Engineer: The target is a thiamine pyrophosphate enzyme N-terminal TPP-binding domain-containing protein from Actinomycetes, possibly just one domain of it: MSAPTVADGIVERLTQWGVGRVFGFAGDGIDPLLAALRRREDEVELVTARHEEMAAFMATGHAKYSGEVGVCLVTQGAGRDHLLNGLYDAKLDRKPVVAIVGQVVSTALGSGYLQEVDLHTLFKDVCAQYVQTVTTPDQLPHVLDDAFRTARATSSPVCVIVLHDVQKADLPEQGQQARYRCHDLAARQARP

The starting design is a 63-residue minibinder: SPYIDAMREFVEAAKAKSQNPDLKQRLDDAFDEMVENEDDDDIVDRIEEILMEIQYEVMRENQ

Structure prediction before any mutation:
Amino acid sequence: MSAPTVADGIVERLTQWGVGRVFGFAGDGIDPLLAALRRREDEVELVTARHEEMAAFMATGHAKYSGEVGVCLVTQGAGRDHLLNGLYDAKLDRKPVVAIVGQVVSTALGSGYLQEVDLHTLFKDVCAQYVQTVTTPDQLPHVLDDAFRTARATSSPVCVIVLHDVQKADLPEQGQQARYRCHDLAARQARP
Amino acid sequence: SPYIDAMREFVEAAKAKSQNPDLKQRLDDAFDEMVENEDDDDIVDRIEEILMEIQYEVMRENQ
């Protein structure tokens, strides 16, 4: 049995937080996450939006009417800021939304160019309560659980950025153990 | 259809935010048209435009 990847860990955390439906827009930057969702499609339904910003708008609406935290999955595209409109919708309407943003690290010829820095700054205002990048695989459960807790506690949109290559990496046992070992579900870790 | 169900939730949430009956009606009309023509990108674009108008309305009210 192969070890779970970071992408598998994301889907596991979604189920543990009671998320039954996520809203996505396809893109290379989240392909590993989309594959992980397909492997567990009987537990978490992916609704594919036709436009990038619609995923975040739909997640906001779902949060309002389902009682779940709304979840949207996007890849940040070059020169397109449309996903921000949907996240501002969640902010203005005070709805808990977790945006999972995949980033493909691109290297311009000989320059080592990286686009990651712009994503954190891009989301800083709309997701002021929480913007974090998963930089190592063992961080995944901690970062994502904190995002969910913050979104719920503040009724606000939050952002978790996960590099494409990190999504493919194995999720180490240490990162799984620390976050999953809260055994007092009634007192500490409510799972609706 | 899961897409139509999700869009219905979304349309109702957007209508609840607006105080403009014309925007609400336009959104209802566009959603009804989308149900008949699920794959038509032009209708989805029109829904998006109405959403942006509602978002601008909400922003002005919240100052």

How does it sit on the target?

Analyst: It has no reliable placement, so no contacts can be assigned. All structures and binding effects here are computed predictions, not experimental findings.

Engineer: Take M59F, in the binder's third helix. Does binding go down?

Analyst: No, it is predicted to stay level. An aromatic ring in place of methionine leaves the pose unsettled, and the start remains the working design.

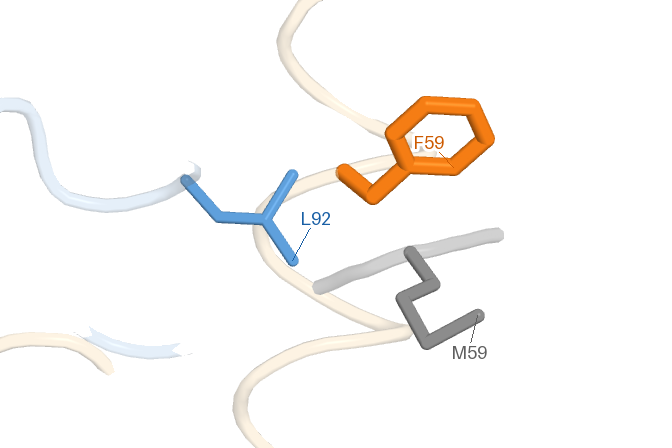
Binder edit M59F with target L92, showing the old side chain in gray, the new in orange and the target residue in blue. These views use one predicted model apiece and draw its polar contacts as dashes; the description keeps to bonds found in a majority of the models.

Engineer: Does K17L, in the first helix, improve binding?

Analyst: No, predicted binding is about the same. Trading a positive charge for leucine yields no clear placement.

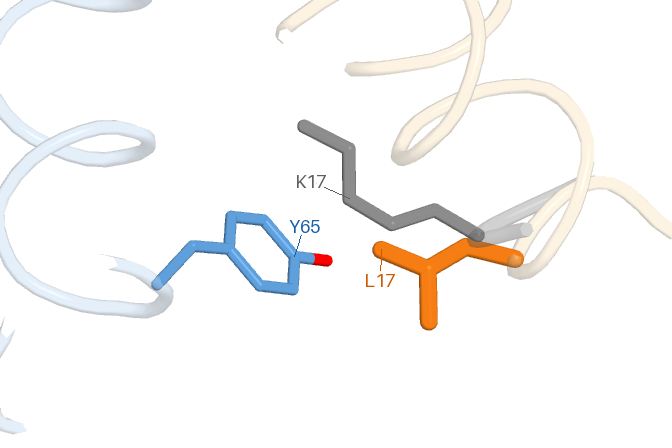
K17L with target Y65, the old binder laid onto the new pose.

Engineer: How would you classify A6S and K17E in the first helix, with I50V in the third?

Analyst: Predicted binding decreases. Without a dependable pose, contacts cannot say why.

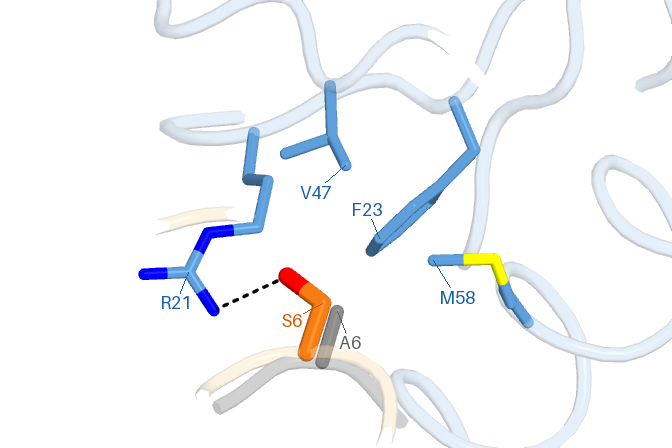
A6S with target R21, F23, V47 and M58.

Engineer: True or false: first-helix E9L plus loop edit E38I weakens binding.

Analyst: False; modelled binding barely shifts. Two acids become hydrophobic, and the placement stays uncertain.

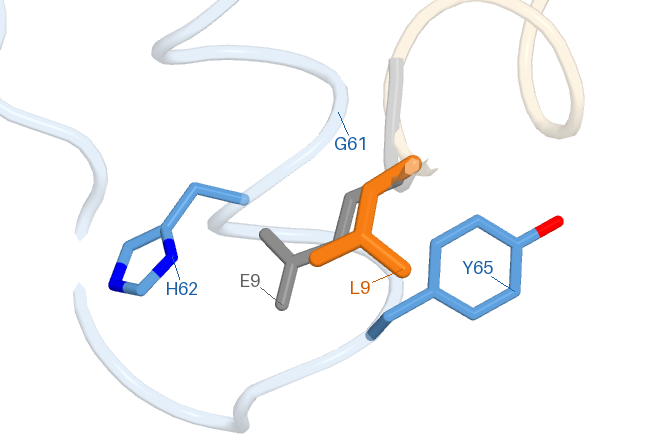
E9L with target G61, H62 and Y65.

Engineer: With E12G and K17R in the first helix, is the mutant stronger or weaker?

Analyst: Neither; it is predicted to be comparable, still without a defined pose.

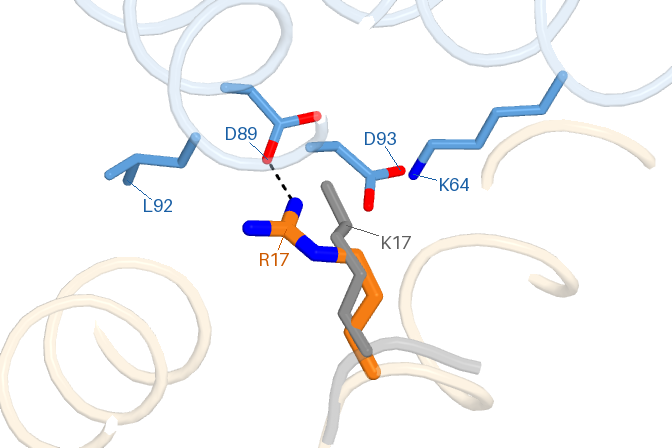
K17R with target K64, D89, L92 and D93.

Engineer: Does binding fall after D41E, E48Q and M59K, all in the third helix?

Analyst: No, computed binding holds about level, and the docking remains unresolved.

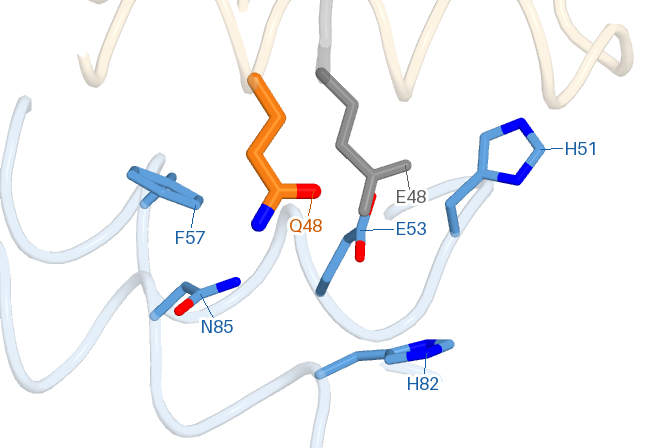
E48Q with target H51, E53, F57, H82 and N85.

Engineer: Does K17H with third-helix L51I bind better?

Analyst: No, it is predicted to bind worse, with no trustworthy contacts to explain it. The working design is still the start.

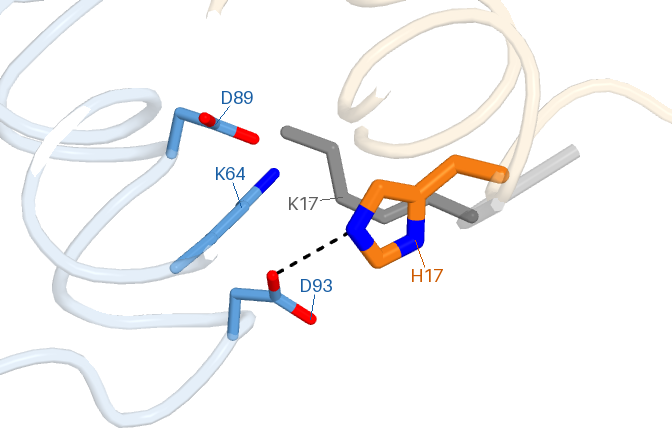
K17H with target K64, D89 and D93.

Engineer: Classify the effect of P2V and A13V, both in the first helix.

Analyst: Predicted binding increases greatly, and a definite pose appears. Binder V2 rests against target E45, and V13 against target G61 and Y65. The larger side chain at 13 may fill a gap, while losing proline may alter the helix's start, but their contributions cannot be separated. This becomes the working design.

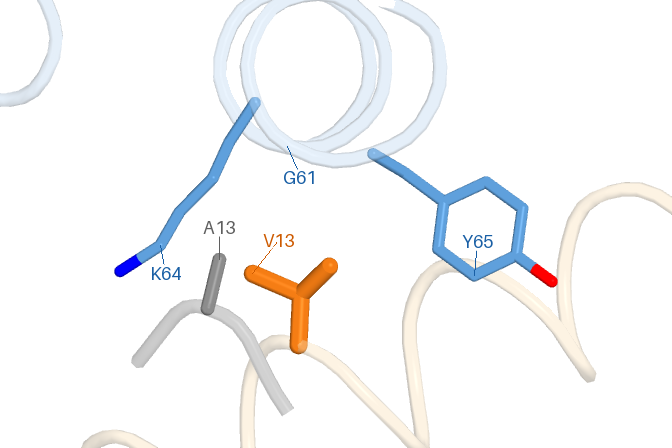
A13V with target G61, K64 and Y65.

Engineer: Binder M59 now lies against target F57, Y88, D89 and L92. True or false: M59K weakens binding.

Analyst: True, it is predicted to be far weaker. Lysine only grazes target L92. This largely hydrophobic patch probably accommodates a charge poorly, despite the nearby D89. M59 stays.

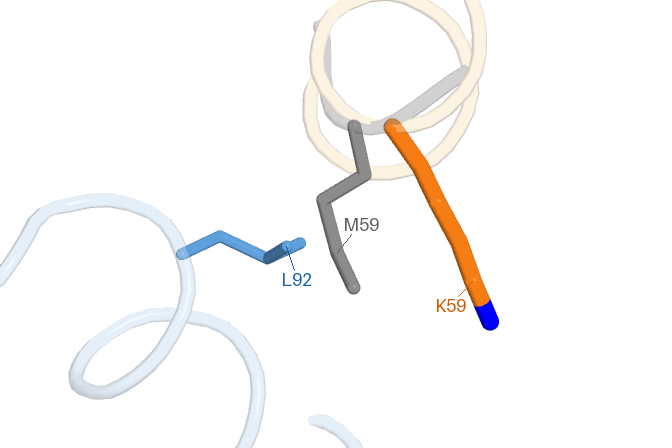
M59K with target L92, the old binder laid onto the new pose.

Engineer: Binder F10, in the first helix, nestles against target M54, F57, M58 and G61. Would F10A be stronger or weaker?

Analyst: Weaker, by prediction. Alanine reaches only target F57, likely leaving uncovered much of the hydrophobic surface that the ring buries. F10 stays.

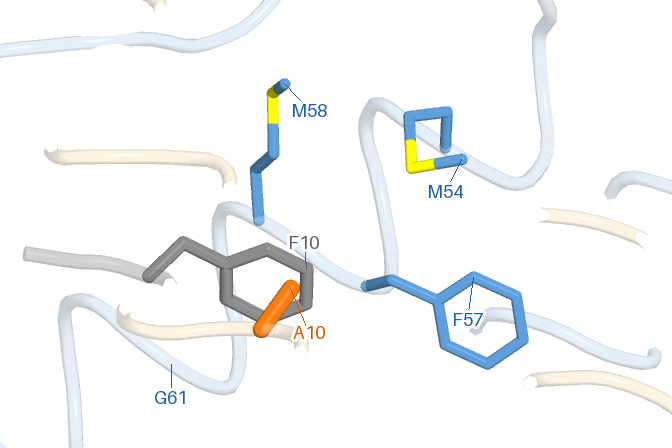
F10A with target M54, F57, M58 and G61.

Engineer: Binder Y56, in the third helix, hydrogen-bonds to target E53 and N85 and leans on F57 and N85. Does Y56R lower binding?

Analyst: No, predicted binding rises instead. Arginine forms a salt bridge with target E53 and a hydrogen bond to H82. Pairing with that acid plausibly outweighs the lost ring contacts, though first-helix packing shifts too. R56 joins the working design.

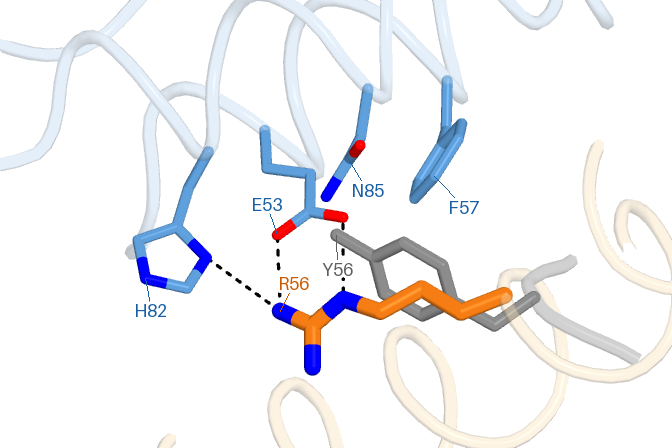
Y56R with target E53, F57, H82 and N85.

Engineer: Binder A6 touches target F23 and V47, while binder M59 touches F57, Y88 and D89. Does A6S with M59L improve binding?

Analyst: No, modelled binding is far worse, so neither is kept. Serine retains only target F23, leucine just brushes L92, and binder E48 and E49 lose their packing against target H51. A hydroxyl may suit the hydrophobic spot poorly, but either edit could be responsible.

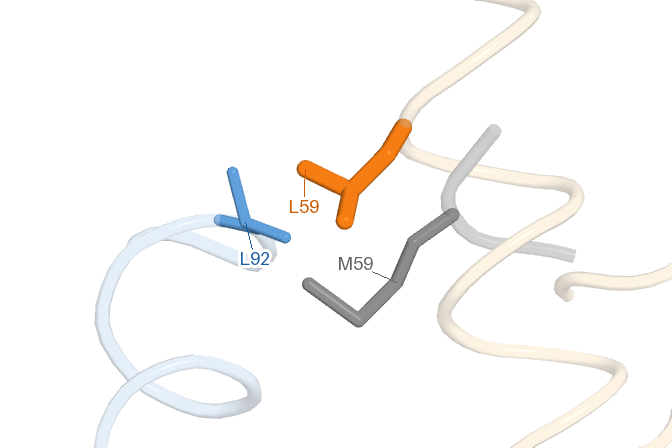
M59L with target L92, the old binder laid onto the new pose.

Engineer: Binder K17 forms salt bridges with target D89 and D93, and binder R56 engages E53 and H82. Classify K17E with R56Y.

Analyst: Predicted binding decreases. E17 pairs with target K64 but sits near the negative D93. Y56 hydrogen-bonds to target E53 and N85 again, without the salt bridge. Charge repulsion may contribute, and the working design stands.

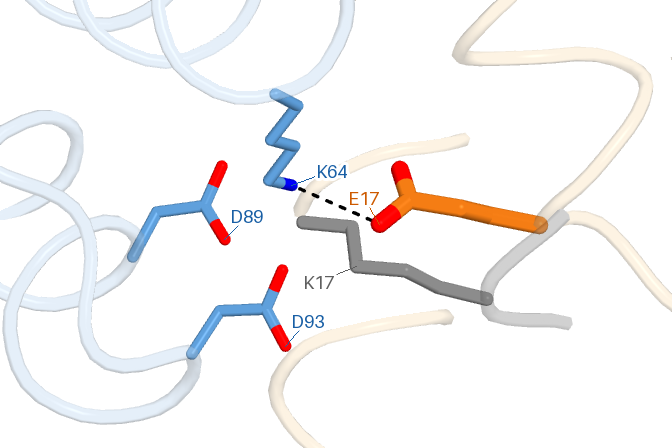
K17E with target K64, D89 and D93.

Engineer: Binder Q55, in the third helix, touches target F57 and hydrogen-bonds to D89. True or false: Q55M weakens binding.

Analyst: True, the mutant is predicted to be weaker. Methionine keeps the F57 contact but loses the hydrogen bond, a likely cost in this setting. Q55 stays.

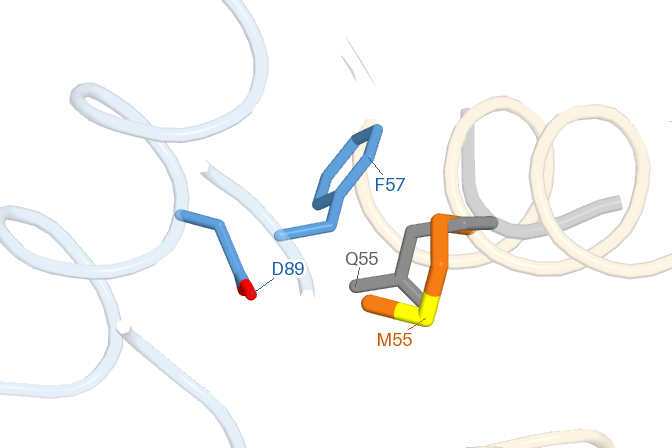
Q55M with target F57 and D89.

Engineer: Would K17E alone, replacing the lysine that pairs with target D89 and D93, be stronger or weaker?

Analyst: Far weaker in the predictions, so K17 stays. Glutamate again pairs with target K64 and approaches D93, apparently a poor trade here. The drop is larger than with R56Y alongside, suggesting that its cost depends on other positions.

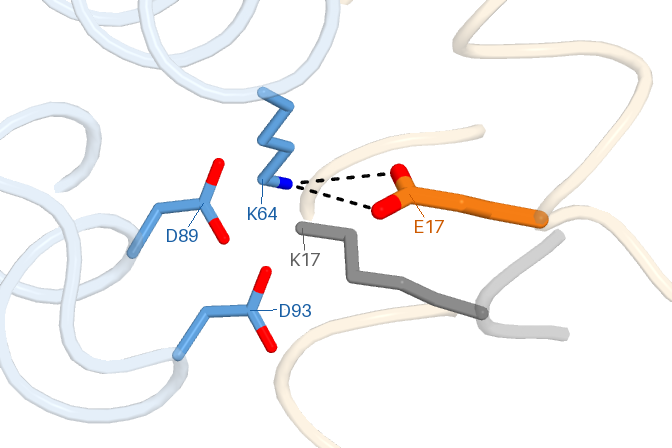
K17E with target K64, D89 and D93.

Engineer: Binder A6 meets target F23 and V47, and third-helix V44 meets target R50. Does binding go down with A6S and V44I?

Analyst: Yes, predicted binding falls sharply, and the pose becomes unreliable, leaving no contacts to explain it. Neither edit is kept. Every mutant containing A6S fares worse, though none isolates it.

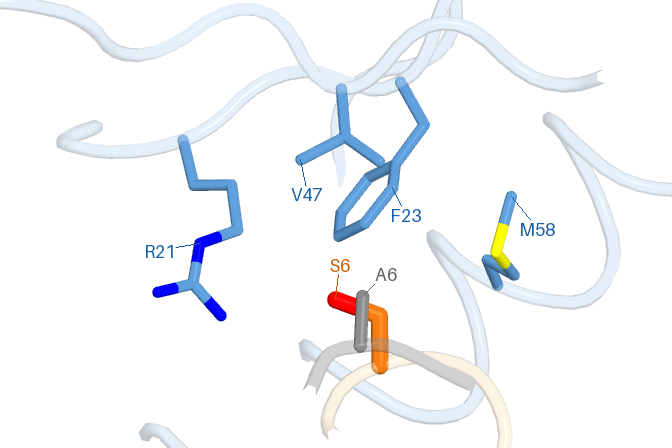
A6S with target R21, F23, V47 and M58.

Engineer: Consider K17E, Q55M and M59L together. The old lysine pairs with target D89 and D93, the glutamine contacts F57 and D89, and the methionine touches F57, Y88 and D89. Does this mutant bind better?

Analyst: Yes, predicted binding goes up, and all three enter the working design. E17 forms a salt bridge with target K64, though close to the like charges of D89 and D93. M55 lies against target F57, and L59 against F57 and D89.

K17E and Q55M each hurt alone, and M59L never appears alone, so the gain belongs to the combination. Perhaps the two hydrophobic side chains fit around F57 well enough together to make the polar links to D89 dispensable, but the contacts do not establish that.

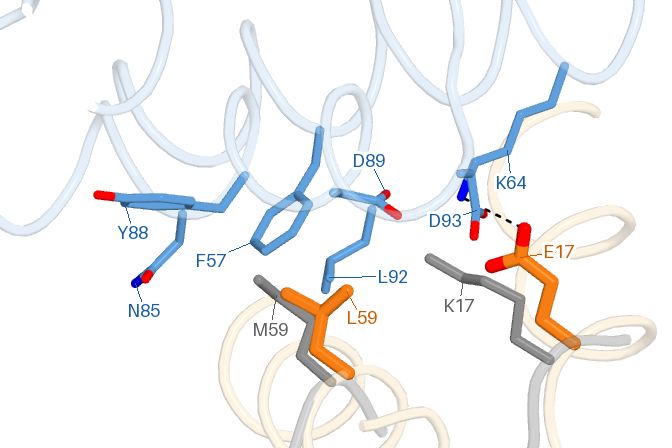
M59L and K17E with target F57, K64, N85, Y88, D89, L92 and D93.

Engineer: Which design is best overall?

Analyst: That mutant, which has a confident interface and is predicted to bind far better than the start: SVYIDAMREFVEVAKAESQNPDLKQRLDDAFDEMVENEDDDDIVDRIEEILMEIMREVLRENQ

It carries P2V, A13V, K17E, Q55M, Y56R and M59L.

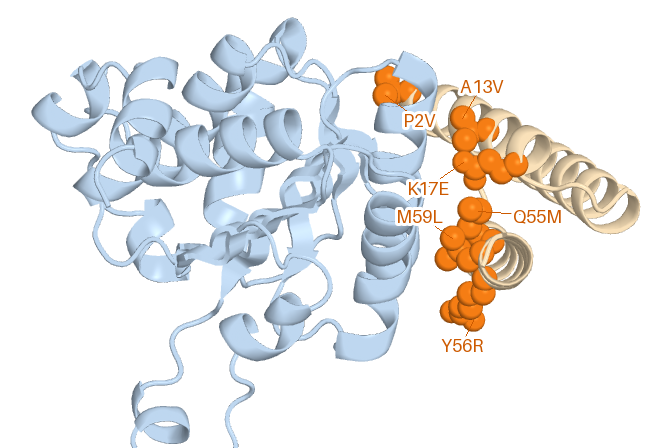
The final complex, with the target pale blue, the binder pale orange and side chains that differ from the start as orange spheres.

Engineer: What does this target want from a binder?

Analyst: The predictions favor two helices covering the hydrophobic patch at target M54, F57 and M58. Binder F10 supplies a large ring, joined by M7, M52, M55 and L59. Valines at binder 2 and 13, favored as a pair, reach target E45 and Y65, while the binder's small A6 fits against F23 and V47.

Around that core, the predictions favor complementary charge, notably binder R56 facing target E53. Binder E9 and D41 also pair with target R21 and R50, and binder D45 and E48 hydrogen-bond around target H51, although no mutant isolates those contacts.

They disfavor alanine at binder 10, lysine at 59 in the docked design and possibly serine at 6. Binder positions 17, 55 and 59 are best treated as a set: glutamate, methionine and leucine are favored together, whereas K17E or Q55M alone lowers predicted binding.